Designing a small binder for a Lysobacter HutD family protein

How can a small protein grip a surface that mixes exposed strand backbone, greasy side chains and charged arginines? Each polar group it buries gives up water and needs a new partner, while each nonpolar patch needs a fitting shape. The target here is a HutD family protein from an unclassified Lysobacter, and the binder has 77 residues. All structures below are computed models, so every effect on binding is a prediction rather than a measurement.

Target sequence: MQVDQHIIRFAAIHPQAWKNGAGTTREIAREGECDAWQWRISIADVVAEAPFSSFPGVDRILVLLEGEGIALTFEDGQRMDVLPPFGSARFAGEAALVGTPVSGATRDFNLMWQRSQVSASLEVRPLVGSMVVFKAAEETWMVHVLEGTMRLPDSEEDLSRGDTLTLRGNARTKVRLEGAGTALLIRLRPLDESAS

Starting binder: DDDDEFDLDLDELLNFIVYDFGDPLFILDENGNIWRVYDDDDDYWRARRVSIDDDSDYDDEVLEALRELAEAFERLR

Computed backbone of the complex, before any changes:
């Protein structure tokens, strides 16, 4: 079985404006239907304070990509500050909260997943020369370029800042990345037991 | 020693990002420790902790790459 390797170019994603005018969203990828997805990744540009939509049953990680920070203020009075470089916050999608850019607009990476259906992890990792991503069967890997440039030597494809590599398929394999920079490394695995 | 080494099977290895600087493979844990990873005769992998400042097992180019990796990770923590 071959791993399905696909590159999603940041420049090819059309932003969708929010109704309230406080930002835009670019959806990078999802698993499932628009109203019944298992996981979803996106980039939001936030230019003004705005409430976050509620997503029952969903867990989220937000990573600051650009800007000086965004404050997340929860209805219970808790506050999380998401600060450079590439700070992150994990929170429940049901949470009622307001996001406030601290000093100018921010760009934010969002990973959302149905907590009862998906196991998700996200790491920020440097690339110094070469790294290898090992993909388990039934697992989806994603690599999002935060800084620098990266190359897939086997396919001779390059990744620039904002681009996303996805690795899907039901086979165990490995993929080499070469270059210098910083990446978000995301892995997603279904929680339901299936015959292997 | 248990503090400086541990074993892992392939499923456990798949949970790590592997840095390849030639023959030796390395992993970086969440605390910034670097571990050399090598194949064991029992179809297991073994990880041994690397000390960048006083480890003479590697040539200068590998040591420089490991130093760059540790410094880059520290800036991201």
């Amino acid at each position: 079985m071959q791993v399905d390797q696909h590159i999603i170019r940041f420049a090819a994603i059309h932003p969708q404006a929010w109704k309230n005018g406080a930002g835009t969203t670019r959806e990078i990828a999802r698993e499932g239907e628009c109203d019944a997805w298992q996981w979803r990744i996106s980039i939001a540009d936030v230019v003004a304070e705005a409430p976050f939509s509620s997503f029952p049953g969903v867990d989220r990680i937000l990573v600051l990509l650009e800007g000086e920070g965004i404050a997340l203020t929860f209805e219970d009075g808790q506050r999380m500050d998401v600060l450079p470089p590439f700070g992150s916050a994990r929170f429940a999608g049901e949470a009622a909260l307001v996001g406030t850019p601290v000093s100018g607009a921010t760009r934010d990476f969002n990973l959302m997943w149905q907590r009862s259906q998906v196991s998700a992890s996200l790491e920020v990792r440097p690339l110094v020369g070469s790294m290898v991503v090992f993909k388990a069967a039934e697992e989806t890997w994603m690599v999002h370029v935060l800084e620098g440039t990266m190359r897939l030597p086997d396919s001779e494809e390059d990744l620039s800042r904002g681009d996303t590599l996805t690795l899907r398929g039901n086979a165990r394999t490995k993929v080499r990345l070469e270059g210098a920079g910083t990446a978000l490394l995301i892995r997603l695995r279904p929680l339901d037991e299936s015959a292997s | 020693d248990d503090d400086d080494e541990f074993d892992l099977d392939l499923d456990e290895l798949l949970n790590f990002i592997v840095y390849d600087f030639g023959d030796p493979l390395f992993i970086l844990d969440e605390n910034g420790n670097i571990w050399r990873v090598y194949d064991d005769d029992d179809d297991y992998w073994r990880a041994r902790r690397v000390s960048i400042d006083d480890d003479s097992d590697y040539d200068d180019e590998v040591l420089e790459a490991l130093r760059e990796l540790a410094e880059a990770f520290e800036r991201l923590r």

Initially, the binder's second strand pairs with the target backbone at Ser130 and Val132. Its first helix lies near target Arg172, and its second covers target Pro126 and Val128. Each trial is compared with the parent, the best design so far.

What do D20S and A72M do to the starting design? They are expected to hurt. Binder Asp20, on the pairing strand, forms a salt bridge with target Arg176 that neutral serine cannot replace, and Ala72 rests on target Pro126. The variant cannot be placed reliably, so blame remains unassigned.

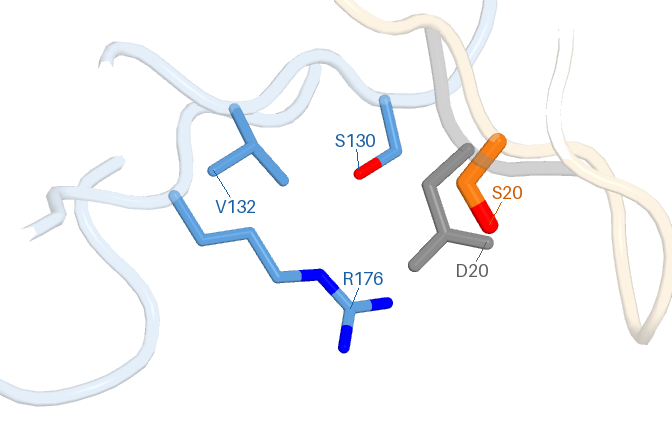
D20S near target Ser130, Val132 and Arg176, with the old side chain gray, the new one orange and target residues blue. Throughout, dashed lines are the polar contacts of just the one model drawn; only those that persist from model to model count as bonds in the text.

How do A72R and F73Y fare in the second helix? They come out ahead in the prediction and enter the parent. Both positions keep touching target Pro126. Binder Arg72 adds a salt bridge to target Glu147 and hydrogen bonds to Thr182 and the Gly181 backbone, while binder Tyr73 also reaches target Arg125. The longer side chains plausibly help by reaching partners the old ones missed.

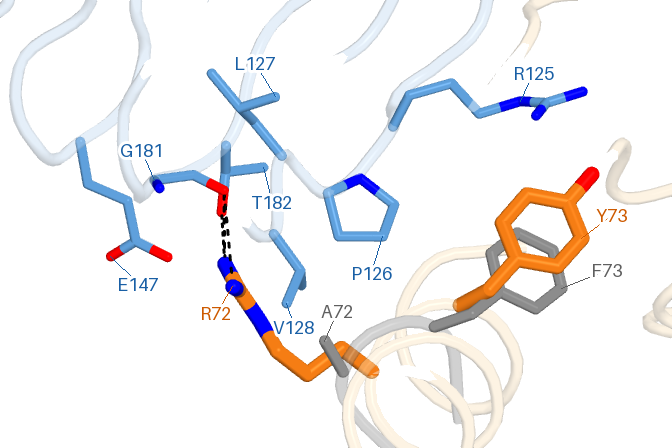
A72R and F73Y with target Arg125, Pro126, Glu147, Gly181 and Thr182.

What about L13K and L14S in the first helix? This variant scores above the parent and replaces it. Binder Lys13, like the leucine before it, only grazes the target. Ser14 trades leucine's contacts with target Phe134 and Arg172 for a backbone hydrogen bond to Arg172. Binder Glu12 and Asn15 gain hydrogen bonds to target Ala137 and Glu139, respectively, suggesting that a more polar segment settles better here.

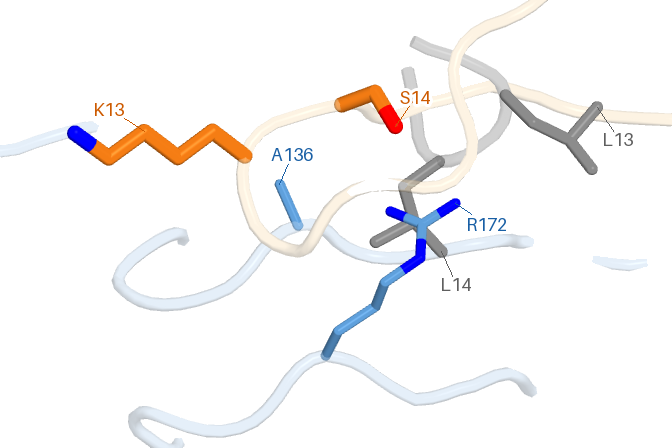
L14S and L13K near target Ala136 and Arg172.

How does the pairing strand respond to V18I and Y19S? They are predicted to weaken binding greatly. Binder Ile18 retains the backbone pairing with target Val132. Tyr19, however, lies against target Arg125 and Met131 and hydrogen-bonds to Arg125 and the Pro126 backbone, whereas serine makes only glancing contacts. The pose shifts, and losing the tyrosine is the likelier cause.

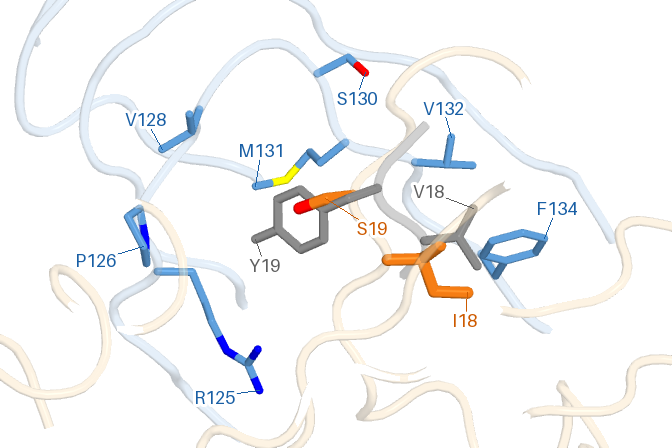
Y19S and V18I with target Arg125, Pro126, Met131, Val132 and Phe134.

What follows from F16L and E68D? The pair scores far below the parent. In the loop before the pairing strand, binder Leu16 still touches target Phe134 but lacks the backbone hydrogen bond that Phe16 makes to it. In the second helix, the shorter Asp68 hardly reaches target Val128, which Glu68 leans against. Either loss could matter.

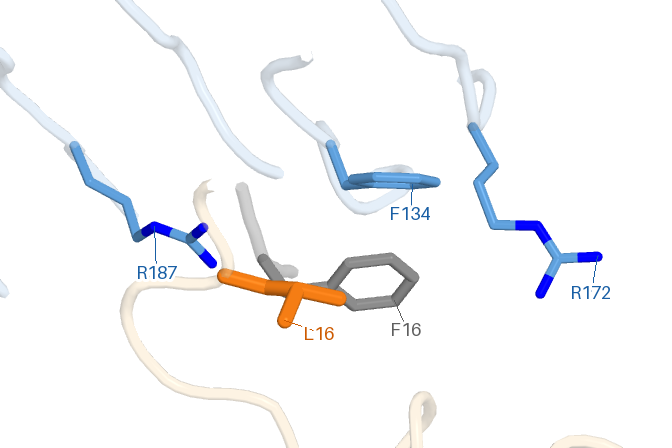
F16L near target Phe134, Arg172 and Arg187.

Where do L10R and E12M leave the first helix? They come out far behind in the prediction. Binder Leu10 brushes target Arg172, while Glu12 lies against it and bonds to the Ala137 backbone. Neither replacement holds a steady contact, and the pose moves. Adding positive charge while removing negative charge may be unwelcome beside an arginine.

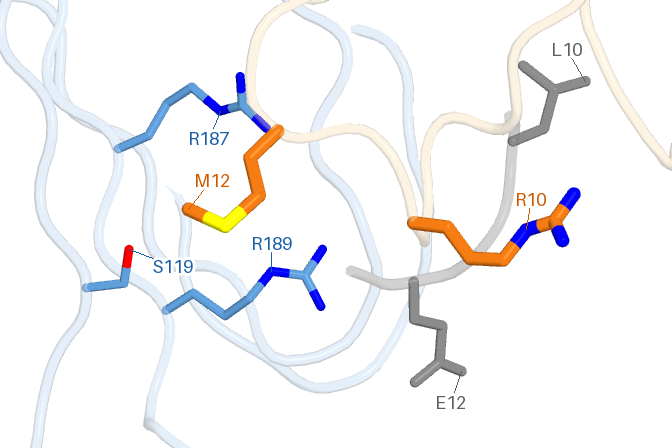
E12M and L10R with target Ser119, Arg187 and Arg189.

What is the effect of D11E and S14F? They are expected to hurt considerably. Binder Glu11 forms a salt bridge with target Arg172 in place of a backbone hydrogen bond. Phe14 loses serine's bond to that arginine and finds no lasting contact, and neighboring bonds to target Ala137 and Glu139 vanish. The bulky ring may fit poorly.

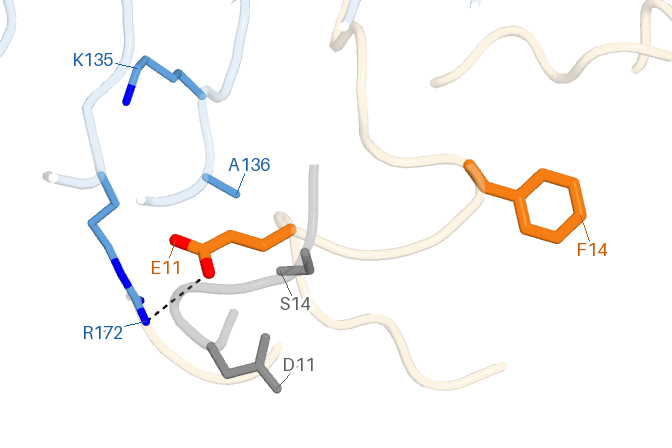
S14F and D11E near target Lys135, Ala136 and Arg172.

And E12Q with S14G? The result scores far below the parent, with no trustworthy placement on the target. Binder Glu12 and Ser14 bond through backbone to target Ala137 and Arg172, which the replacements could do in principle. Lost charge or glycine's flexibility might instead unsettle the helix.

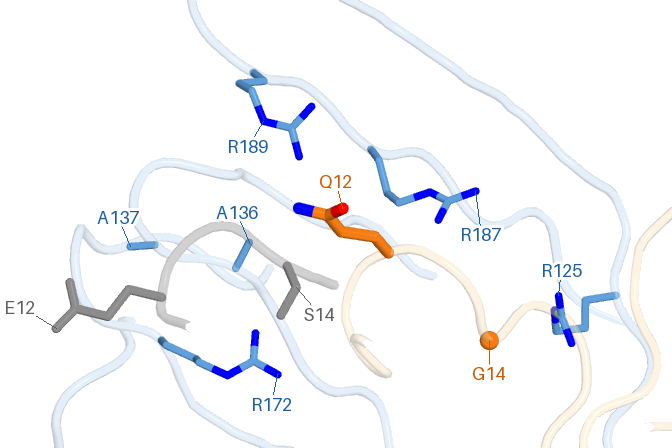
S14G and E12Q with target Ala136, Ala137, Arg172 and Arg187.

What changes with N15A and V62T? The variant scores about level with the parent, which is retained. Binder Ala15 gives up asparagine's hydrogen bonds to target Glu139 and Arg187 but sits against Ala136 and Trp141, perhaps compensating. Position 62, in the second helix, has no steady target contact either way.

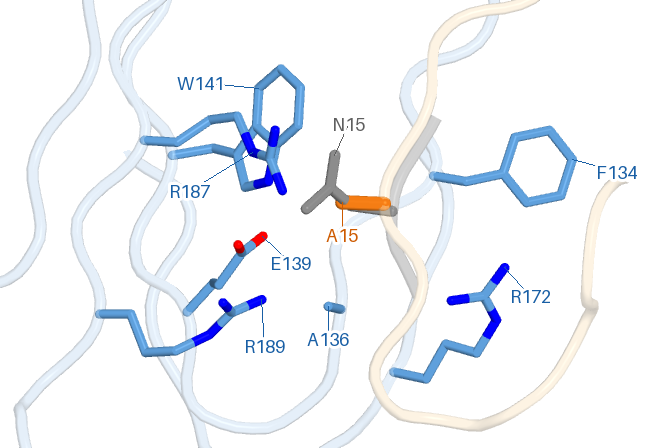
N15A among target Ala136, Glu139, Trp141 and Arg187.

How do D9S and V18W compare? They are predicted to strengthen binding and are carried forward. Binder Trp18 keeps valine's backbone pairing and its contacts with target Val132 and Phe134, probably covering them more fully. Ser9, in the first strand, loses aspartate's faint contact with target Arg172. The first helix also exchanges several backbone bonds for side-chain contacts, including a salt bridge from binder Asp11 to Arg172, so tryptophan cannot take sole credit.

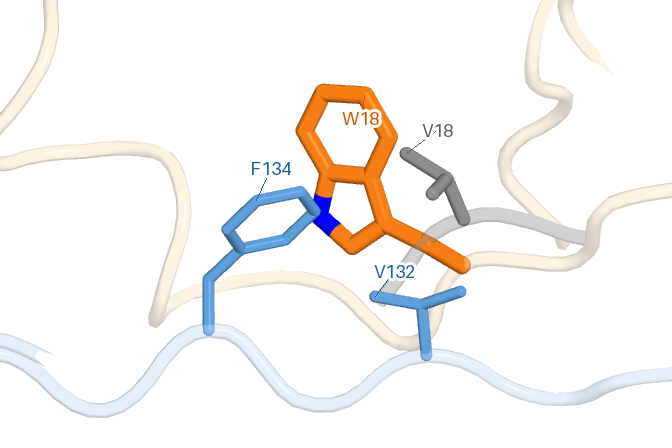
V18W beside target Val132 and Phe134.

What happens with I17Q and L69V? They are expected to hurt badly. On the pairing strand, binder Ile17 nestles among target Arg125, Met131, Trp141 and Leu185, and polar glutamine loses the Trp141 contact. In the second helix, the smaller Val69 keeps target Val128 but loses Pro126. Backbone bonds to target Ser130 and Arg125 also disappear, suggesting a looser fit overall.

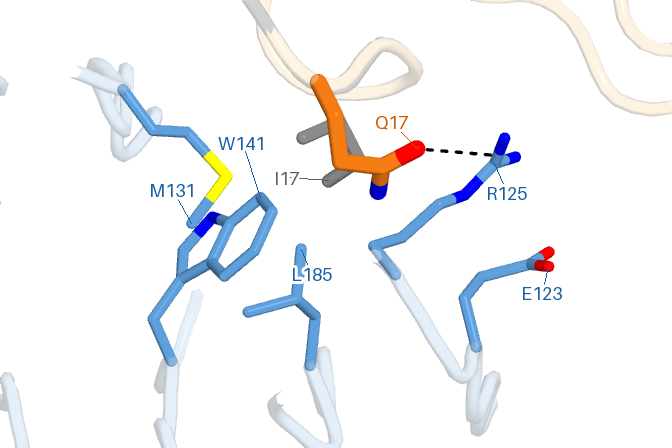
I17Q with target Arg125, Met131, Trp141 and Leu185.

What comes of K13L and A65S? They come out far behind in the prediction. In this parent, binder Lys13 lies against target Phe134, but the restored leucine makes no steady contact, and binder Ser14 loses a hydrogen bond to target Glu139. Position 65 only skims target Val128 with either residue. Lysine's longer reach may matter, though serine could also destabilize the second helix.

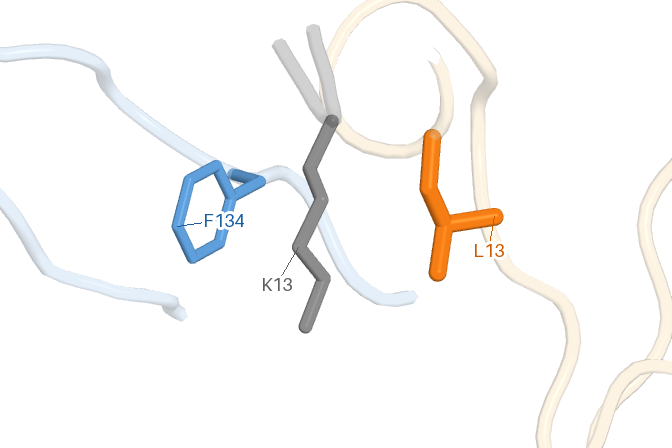
K13L beside target Phe134.

How does the strand take I17T and W18H? They are predicted to weaken binding sharply. Binder Thr17 gains a hydrogen bond to target Arg125 but, like glutamine, loses Trp141. His18 keeps tryptophan's partners, target Val132 and Phe134. The contacts change little for so large a drop, which may reflect less nonpolar surface being buried.

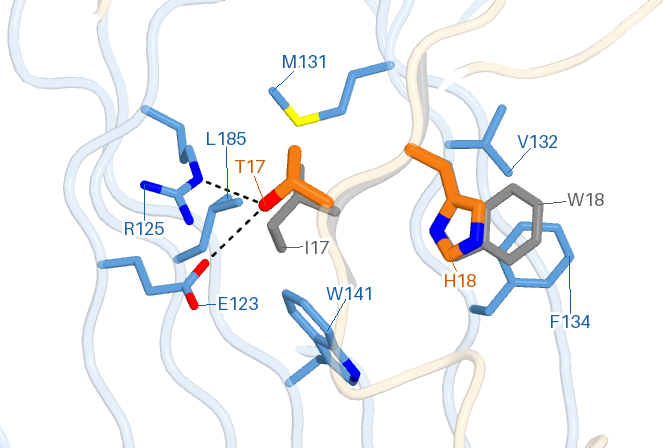
I17T and W18H with target Arg125, Met131, Val132, Phe134 and Trp141.

What do D11E and L69D bring? They score far below the parent, and the modeled placement is unreliable. Binder Asp11 forms a salt bridge with target Arg172, and glutamate preserves its charge. Binder Leu69 covers target Pro126 and Val128, where a buried carboxylate would be costly. That makes L69D the stronger suspect, although D11E appears in an earlier losing pair too.

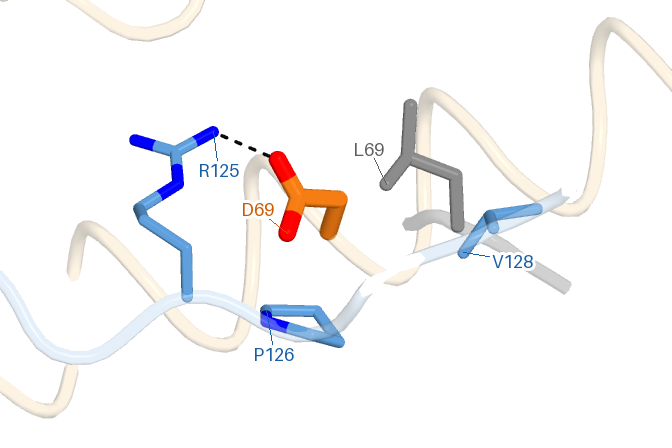
L69D near target Arg125, Pro126 and Val128.

How do N15P and E30L turn out? They are expected to hurt severely, leaving no dependable model of the complex. Binder Asn15 hydrogen-bonds to target Arg187, while Glu30, in a loop, just grazes target Arg125. Since alanine is tolerated at position 15 in an earlier parent, proline's backbone constraint is a likelier problem than the lost bond, though E30L may contribute.

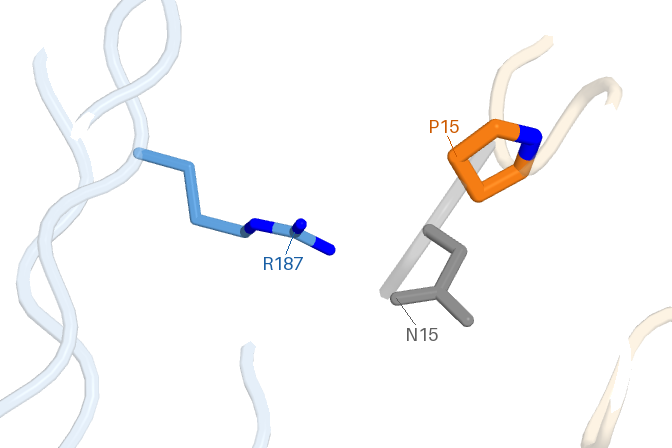
N15P near target Arg187.

The best design combines D9S, L13K, L14S, V18W, A72R and F73Y. It scores far above the start, and its interface is predicted with confidence.

Final binder: DDDDEFDLSLDEKSNFIWYDFGDPLFILDENGNIWRVYDDDDDYWRARRVSIDDDSDYDDEVLEALRELAERYERLR

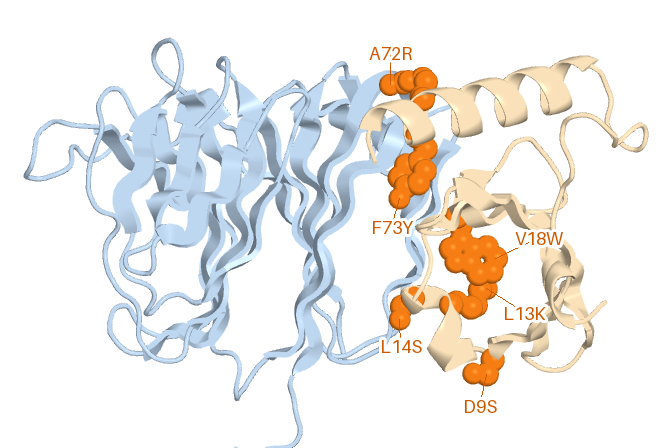
The final complex, with the target pale blue, the binder pale orange and side chains that differ from the start as orange spheres.

What does this target want? Because substitutions come in pairs, individual preferences are inferences. The predictions favor a binder strand paired with target Ser130 and Val132, carrying nonpolar Ile17 toward Met131 and Trp141, large aromatic Trp18 over Val132 and Phe134, Tyr19 by Pro126, and acidic Asp20 opposite Arg176. Phe16 is worth keeping just before it.

In the binder's second helix, they favor Glu68 and Leu69 against target Val128, Arg72 reaching toward Gly181 and Thr182, and Tyr73 and Leu76 around Pro126. In the first helix, they favor acidic Asp11 and Glu12 near target Arg172, long Lys13 and small, polar Ser14. They disfavor polar replacements at binder positions 17 and 18, shorter side chains at 19, 68 and 69, arginine at 10, phenylalanine or glycine at 14, and proline at 15.